The target is Carrier domain-containing protein.

Target sequence: MAVIDFARTSFPDDAAWHLQISGGLDSATMGSLLLLVNERNSATAGAFQKASKPGPVDRIVLSAVYADAARIMVEHALNQDDFTEDTDFPEGSLGATLLNLVEQLFPGQSITDIRLRRQQSPALFASDLQAAVKIFKV

Starting minibinder: SKEKLAAILWLKILADFNFNFKPGESRKFPGFEARMDEDGTFEIDLDPSLTEEEFEEAFRRAFQ

The two are predicted to dock like this:
Amino acid sequence: MAVIDFARTSFPDDAAWHLQISGGLDSATMGSLLLLVNERNSATAGAFQKASKPGPVDRIVLSAVYADAARIMVEHALNQDDFTEDTDFPEGSLGATLLNLVEQLFPGQSITDIRLRRQQSPALFASDLQAAVKIFKV
Amino acid sequence: SKEKLAAILWLKILADFNFNFKPGESRKFPGFEARMDEDGTFEIDLDPSLTEEEFEEAFRRAFQ
Repeated sequence: MAVIDFARTSFPDDAAWHLQISGGLDSATMGSLLLLVNERNSATAGAFQKASKPGPVDRIVLSAVYADAARIMVEHALNQDDFTEDTDFPEGSLGATLLNLVEQLFPGQSITDIRLRRQQSPALFASDLQAAVKIFKV
Repeated sequence: SKEKLAAILWLKILADFNFNFKPGESRKFPGFEARMDEDGTFEIDLDPSLTEEEFEEAFRRAFQ
């Protein structure tokens, strides 16, 4: 991850963070994901700096980052045509990580059914994600 | 350093997503131990002698 000034980037100046996902599903997870935190967002940058002793507000902010990172990764996975439960992803790959995340959030549900729910009821799917990540239960 | 602490928080999130720990579960890896408390709080106990680079490498190996 990195803490940077978004005013010096092409990202919106007032965005709190950006999760960059690069490479294909066979790419290594650790090289595929970069969390960028806007240093101008003192709540977010502050929460990451207080890692060993987070206060109540810091825990809320970190819960929001967790939830949004999970949402972005699930959305990315569901947008990839080669993301199926039948695909053999290499160990340590982005695809393997995304399969594990989806199983954690939607246990026992097929990727086909998850895609259908997302298409049919996008607002309800967003609420399902909030429940699955246990947002703000800190 | 502040950068090290921030990197550890992000790595905790990635570990939680990748390993899918259940409450009360723990696993020992070379260089650190990961666990989820019964209330669902995820924790990483790293070897305090590790540099940030050494912890990131240990973490990459755990993903493999």

All structures and changes in binding described here are computed predictions, not experimental observations.

What happens when binder D16, in the first helix, becomes arginine? With D16R, the modelled interaction gets much weaker. The aspartate rests against target Y66 and hydrogen-bonds to it, while its backbone bonds to target Q104. The arginine variant cannot be placed reliably on the target, which suggests that a long, positive side chain is a poor substitute for this short hydrogen-bond acceptor.

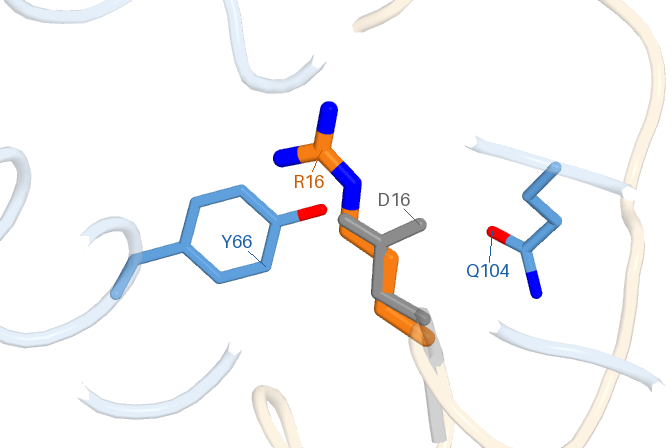
D16R beside target Y66 and Q104, with the old side chain in gray, the new one in orange and target residues in blue. Here and below, any dashes link polar atoms that lie close in one sampled model; a bond that most other predictions lack is treated as absent in the text.

How does the binder respond to L9A, earlier in the same helix? Predicted binding is about the same, and the starting design remains the running best. Leucine lies against target F48, A51 and L62, whereas alanine reaches only F48, so the leucine's extra contacts seem to add little.

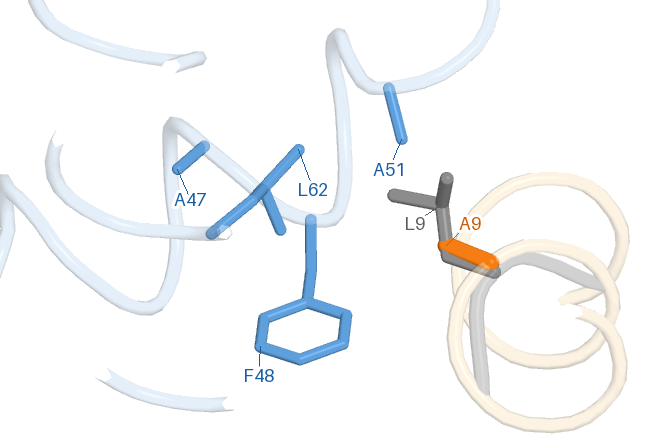
L9A with target A47, F48, A51 and L62.

What about an aromatic ring there, with L9Y? The modelled interaction gets stronger, and this becomes the running best. Tyrosine meets the same target residues as leucine did: F48, A51 and L62. Its broad, flat ring may cover this hydrophobic patch more fully than either leucine or alanine can.

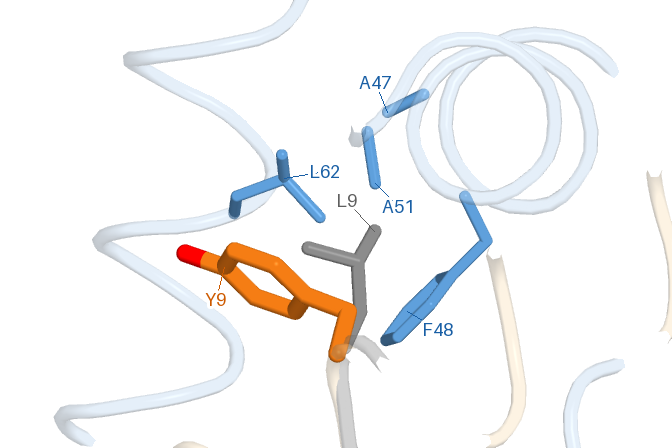
L9Y with target A47, F48, A51 and L62.

With Y9 carried forward, what does D16G do? By the model, the design is far less likely to bind, and no dependable bound arrangement emerges. Glycine has no side chain to take over the aspartate's packing and hydrogen bond with target Y66. Its flexibility may also loosen the binder's helix.

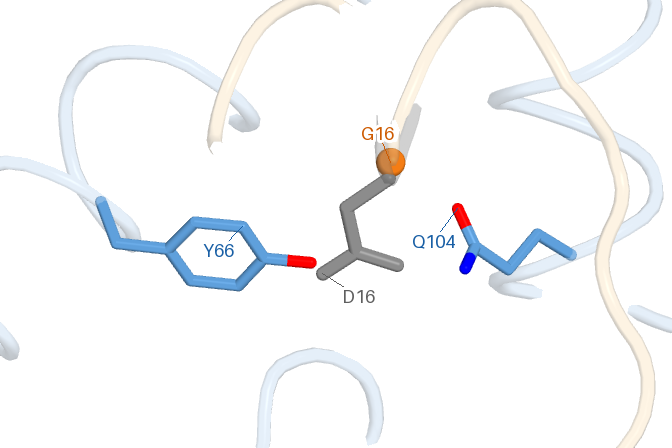
D16G near target Y66 and Q104.

How does the first helix take L11A + D16K + N18I? The predicted interaction weakens sharply. Alanine at 11 gives up the leucine's contact with target M30. Lysine at 16 still leans on target Y66, and isoleucine at 18 touches target T29 and T97, but the hydrogen bonds to Y66 and T97 are gone.

Elsewhere, binder F17 trades its backbone bond with target L101 for one to N100, and binder L14 picks up target M30. Binder F63 loses both its contact with target T29 and its backbone bond with G92. The missing hydrogen bonds are a plausible cause, though this round cannot assign the loss to any one mutation.

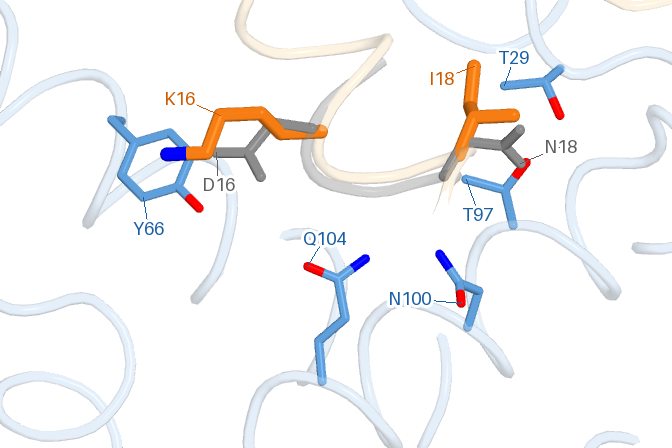
N18I and D16K among target T29, Y66, T97, N100 and Q104.

Where does L5R + Y9L + W10F lead? To a much weaker modelled interaction, with no trustworthy placement of the binder. In the running best, binder L5 touches target S52, Y9 covers the patch around target F48, and W10 nestles among target M1, L19, L35 and A69. Returning to L9 undoes an earlier gain, and phenylalanine may be too small for the tryptophan's site, but these effects cannot be separated from that of the new charge at 5.

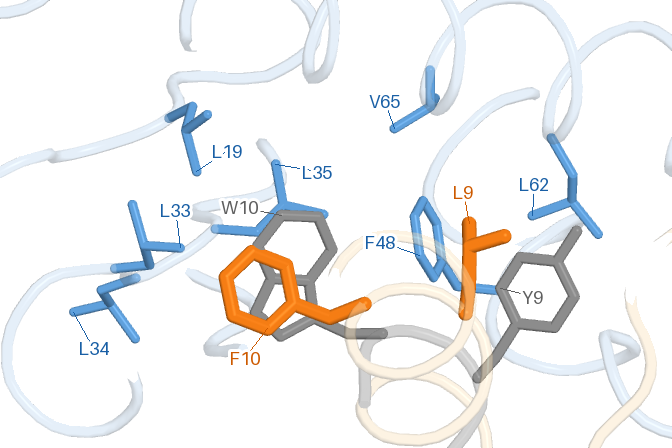
W10F and Y9L with target L19, L33, L35, F48 and L62.

Does Q64I, at the binder's C-terminus, make a difference? It leaves the design less likely to bind, by the model. Glutamine only grazes E91 and G92 in a target loop, and isoleucine grazes E91 alone. A polar residue may suit this chain end better, but such faint contacts explain little.

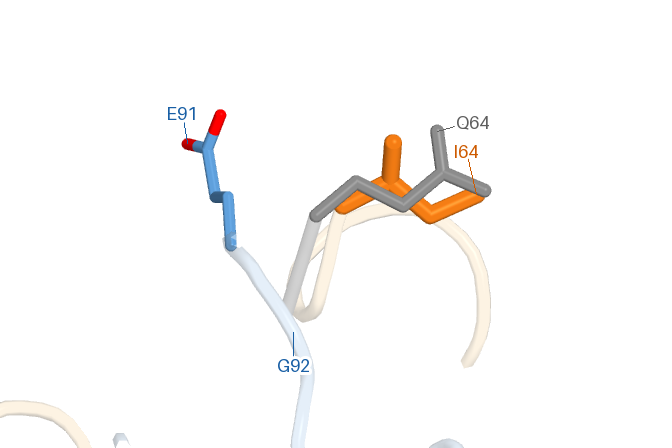
Q64I next to target E91 and G92.

What if N18Q lengthens a binder side chain by one carbon? The modelled interaction becomes far weaker. Glutamine keeps the asparagine's packing and hydrogen bond with target T97, as well as the backbone bond to target N100. What disappears is next door: the backbone-to-backbone hydrogen bond between binder F17 and target L101. Accommodating the longer amide may nudge this end of the helix out of position.

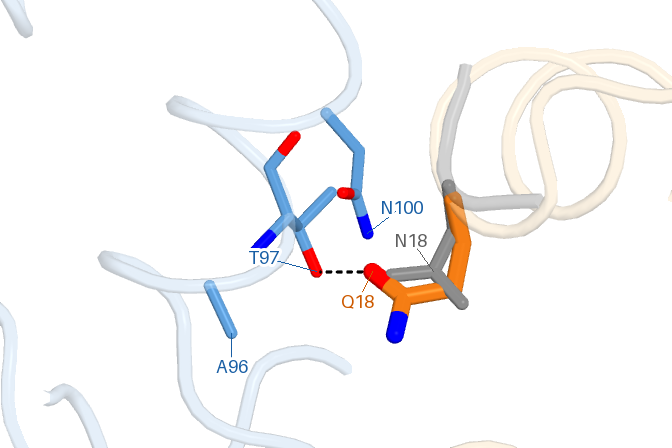
N18Q alongside target A96, T97 and N100.

How does W10M + D16S + Q64I fare? The model finds binding much less likely and cannot settle on a bound structure. Methionine lacks the wide ring that binder W10 sets against the target's strand residues L19 and L35, and serine may be too short to bond with target Y66 as aspartate does. Q64I was already unfavorable alone, so all three mutations could contribute.

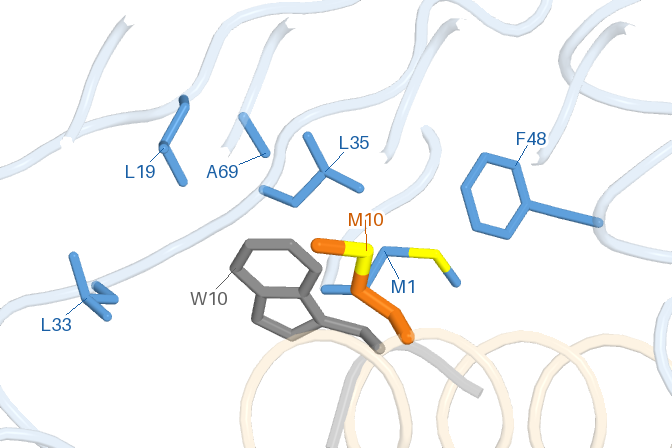
W10M among target M1, L19, L33, L35, F48 and A69.

And D16L, which swaps aspartate for a nonpolar residue of similar shape? The predicted interaction gets weaker, though less drastically than with arginine or glycine. Leucine preserves the packing against target Y66 and the backbone bond to target Q104, but its side chain cannot hydrogen-bond to Y66. That points to a value for the bond beyond simply filling the space.

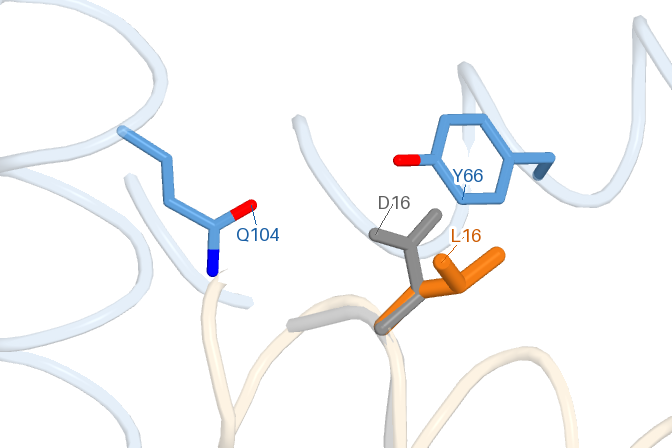
D16L beside target Y66 and Q104.

What does R60P do in the binder's second helix? The design becomes far less likely to bind, by the model. Arginine lies against target M30, while the proline variant has no reliable position on the target. Proline lacks the backbone NH that a helix needs, so it may disturb this whole segment, including nearby binder F63.

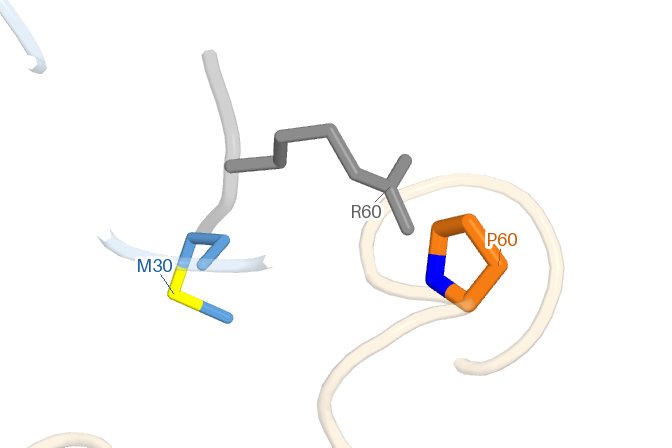
R60P near target M30, with the variant overlaid on the earlier design's pose.

Back in the first helix, what comes of A7Y? The modelled interaction is essentially unchanged, and the mutation is not kept. Alanine just brushes target M1, and tyrosine brushes M1 and M30. There seems to be room for a large side chain here, but little for it to grip.

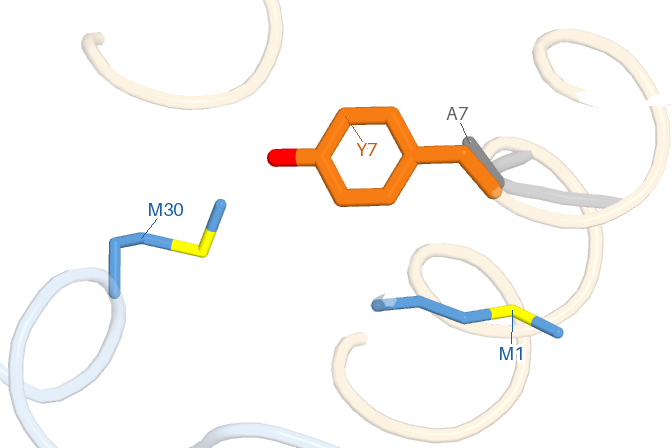
A7Y with target M1 and M30.

How about N20E, in the binder loop after that helix? Predicted binding is much weaker. Both asparagine and glutamate rest against target Q104, so the contacts do not account for the drop. One possibility is that the added negative charge sits poorly near target E103.

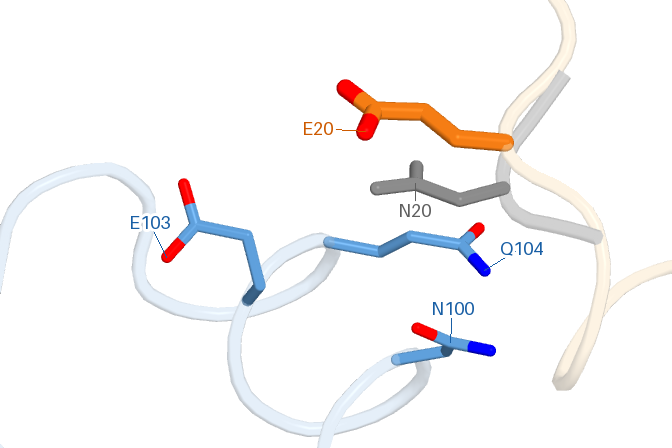
N20E near target N100, E103 and Q104.

What is the effect of L5A + A7L + L46V? The modelled interaction gets much stronger, and all three mutations join Y9 in the running best. Where binder L5 pressed on target S52, alanine lightly skims F48, Q49, A51 and S52. Leucine at 7 has only the glancing contact with target M1 that alanine had. Position 46, in the binder's third strand, makes no lasting target contact before or after.

Binder Y9 even loses its contact with target F48, so the contacts offer no clear explanation. The binder may pack better internally or seat its helix more comfortably, but no single mutation can take the credit.

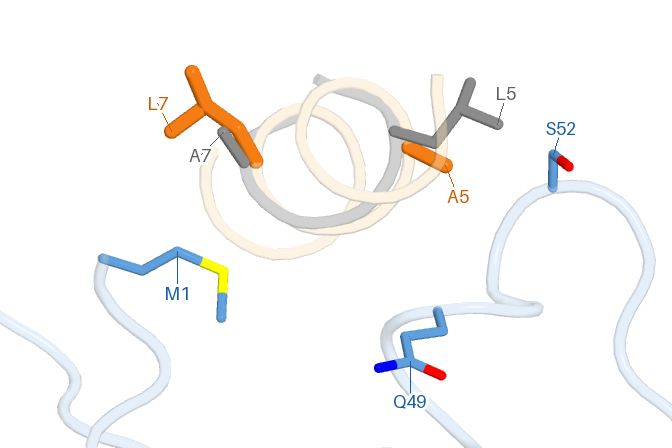
L5A and A7L with target M1, Q49 and S52.

Does F55I, in the second helix, change anything? By the model, it makes the design more likely to bind, and it is carried into the running best. Neither phenylalanine nor isoleucine holds a contact with the target, yet binder Y9 regains its packing against target F48. The effect is probably indirect, perhaps through a shift in how the binder's own helices fit together.

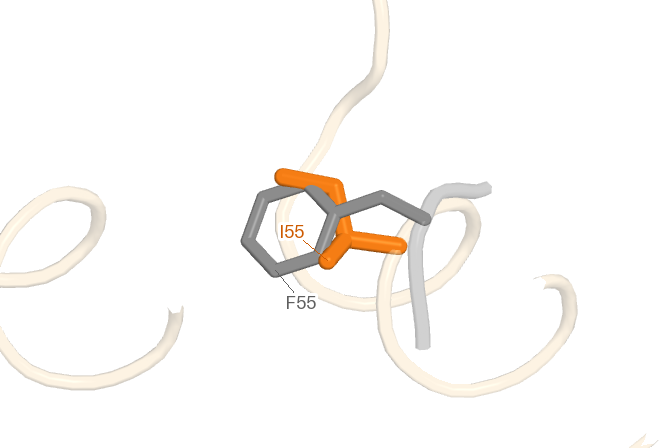
F55I in the binder, with no target residue close enough to be drawn.

On this background, what follows from D16T? The modelled interaction gets weaker, so aspartate stays. Like leucine, threonine retains the packing on target Y66 and the backbone bond to Q104 while losing the hydrogen bond to Y66. Binder F17 and F19 gain backbone bonds to target Q104, but binder N20 slips off Q104 and Y9 off target F48. The new bonds apparently do not make up for the losses.

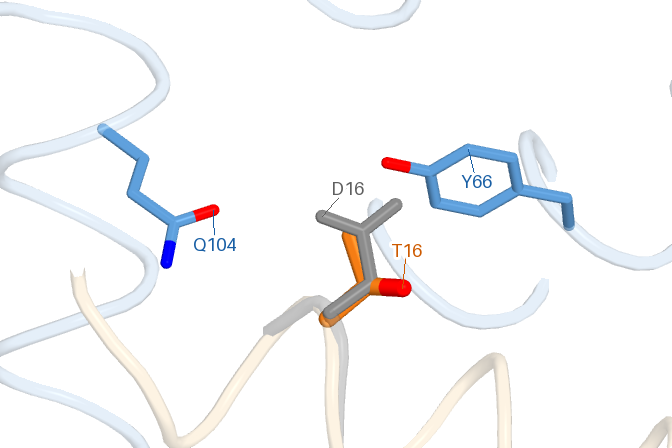
D16T beside target Y66 and Q104.

The best design overall carries L5A + A7L + L9Y + L46V + F55I. Its modelled interaction is far stronger than that of the starting design, and its interface is predicted with confidence.

Final sequence: SKEKAALIYWLKILADFNFNFKPGESRKFPGFEARMDEDGTFEIDVDPSLTEEEIEEAFRRAFQ

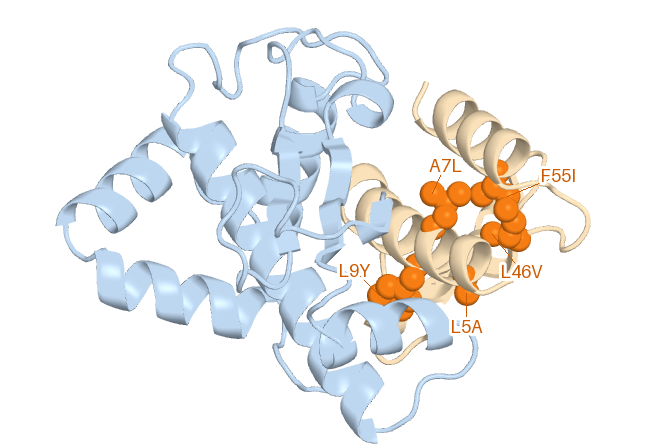
The whole final complex, with the target in pale blue, the binder in pale orange and side chains that differ from the start as orange spheres.

For this target, the predictions favor a binder helix that presents large hydrophobic side chains. Tyrosine is the best residue tried at binder position 9, against target F48, A51 and L62. Binder W10 reaches target M1, L19, L35 and A69, while F17 sits among target Y66, A69, A70, M73 and L101. The case for these two aromatics rests mainly on their contacts, since W10 changes only alongside other mutations and F17 is never varied. Binder L11, I13 and L14 extend the nonpolar face, and F59, R60 and F63 on the second helix cover target T29 and M30.

Around the end of the first helix, the model prefers short, precisely placed polar side chains: aspartate at 16 to hydrogen-bond with target Y66, asparagine at 18 for target T97, and asparagine at 20 against target Q104. Every replacement tried at these positions lowers predicted binding, even the conservative N18Q. The predictions also argue against proline at 60 and isoleucine at 64. Further room to improve appears at the rim of the interface and away from it, where the model favors binder A5, L7 and V46 as a set, together with I55.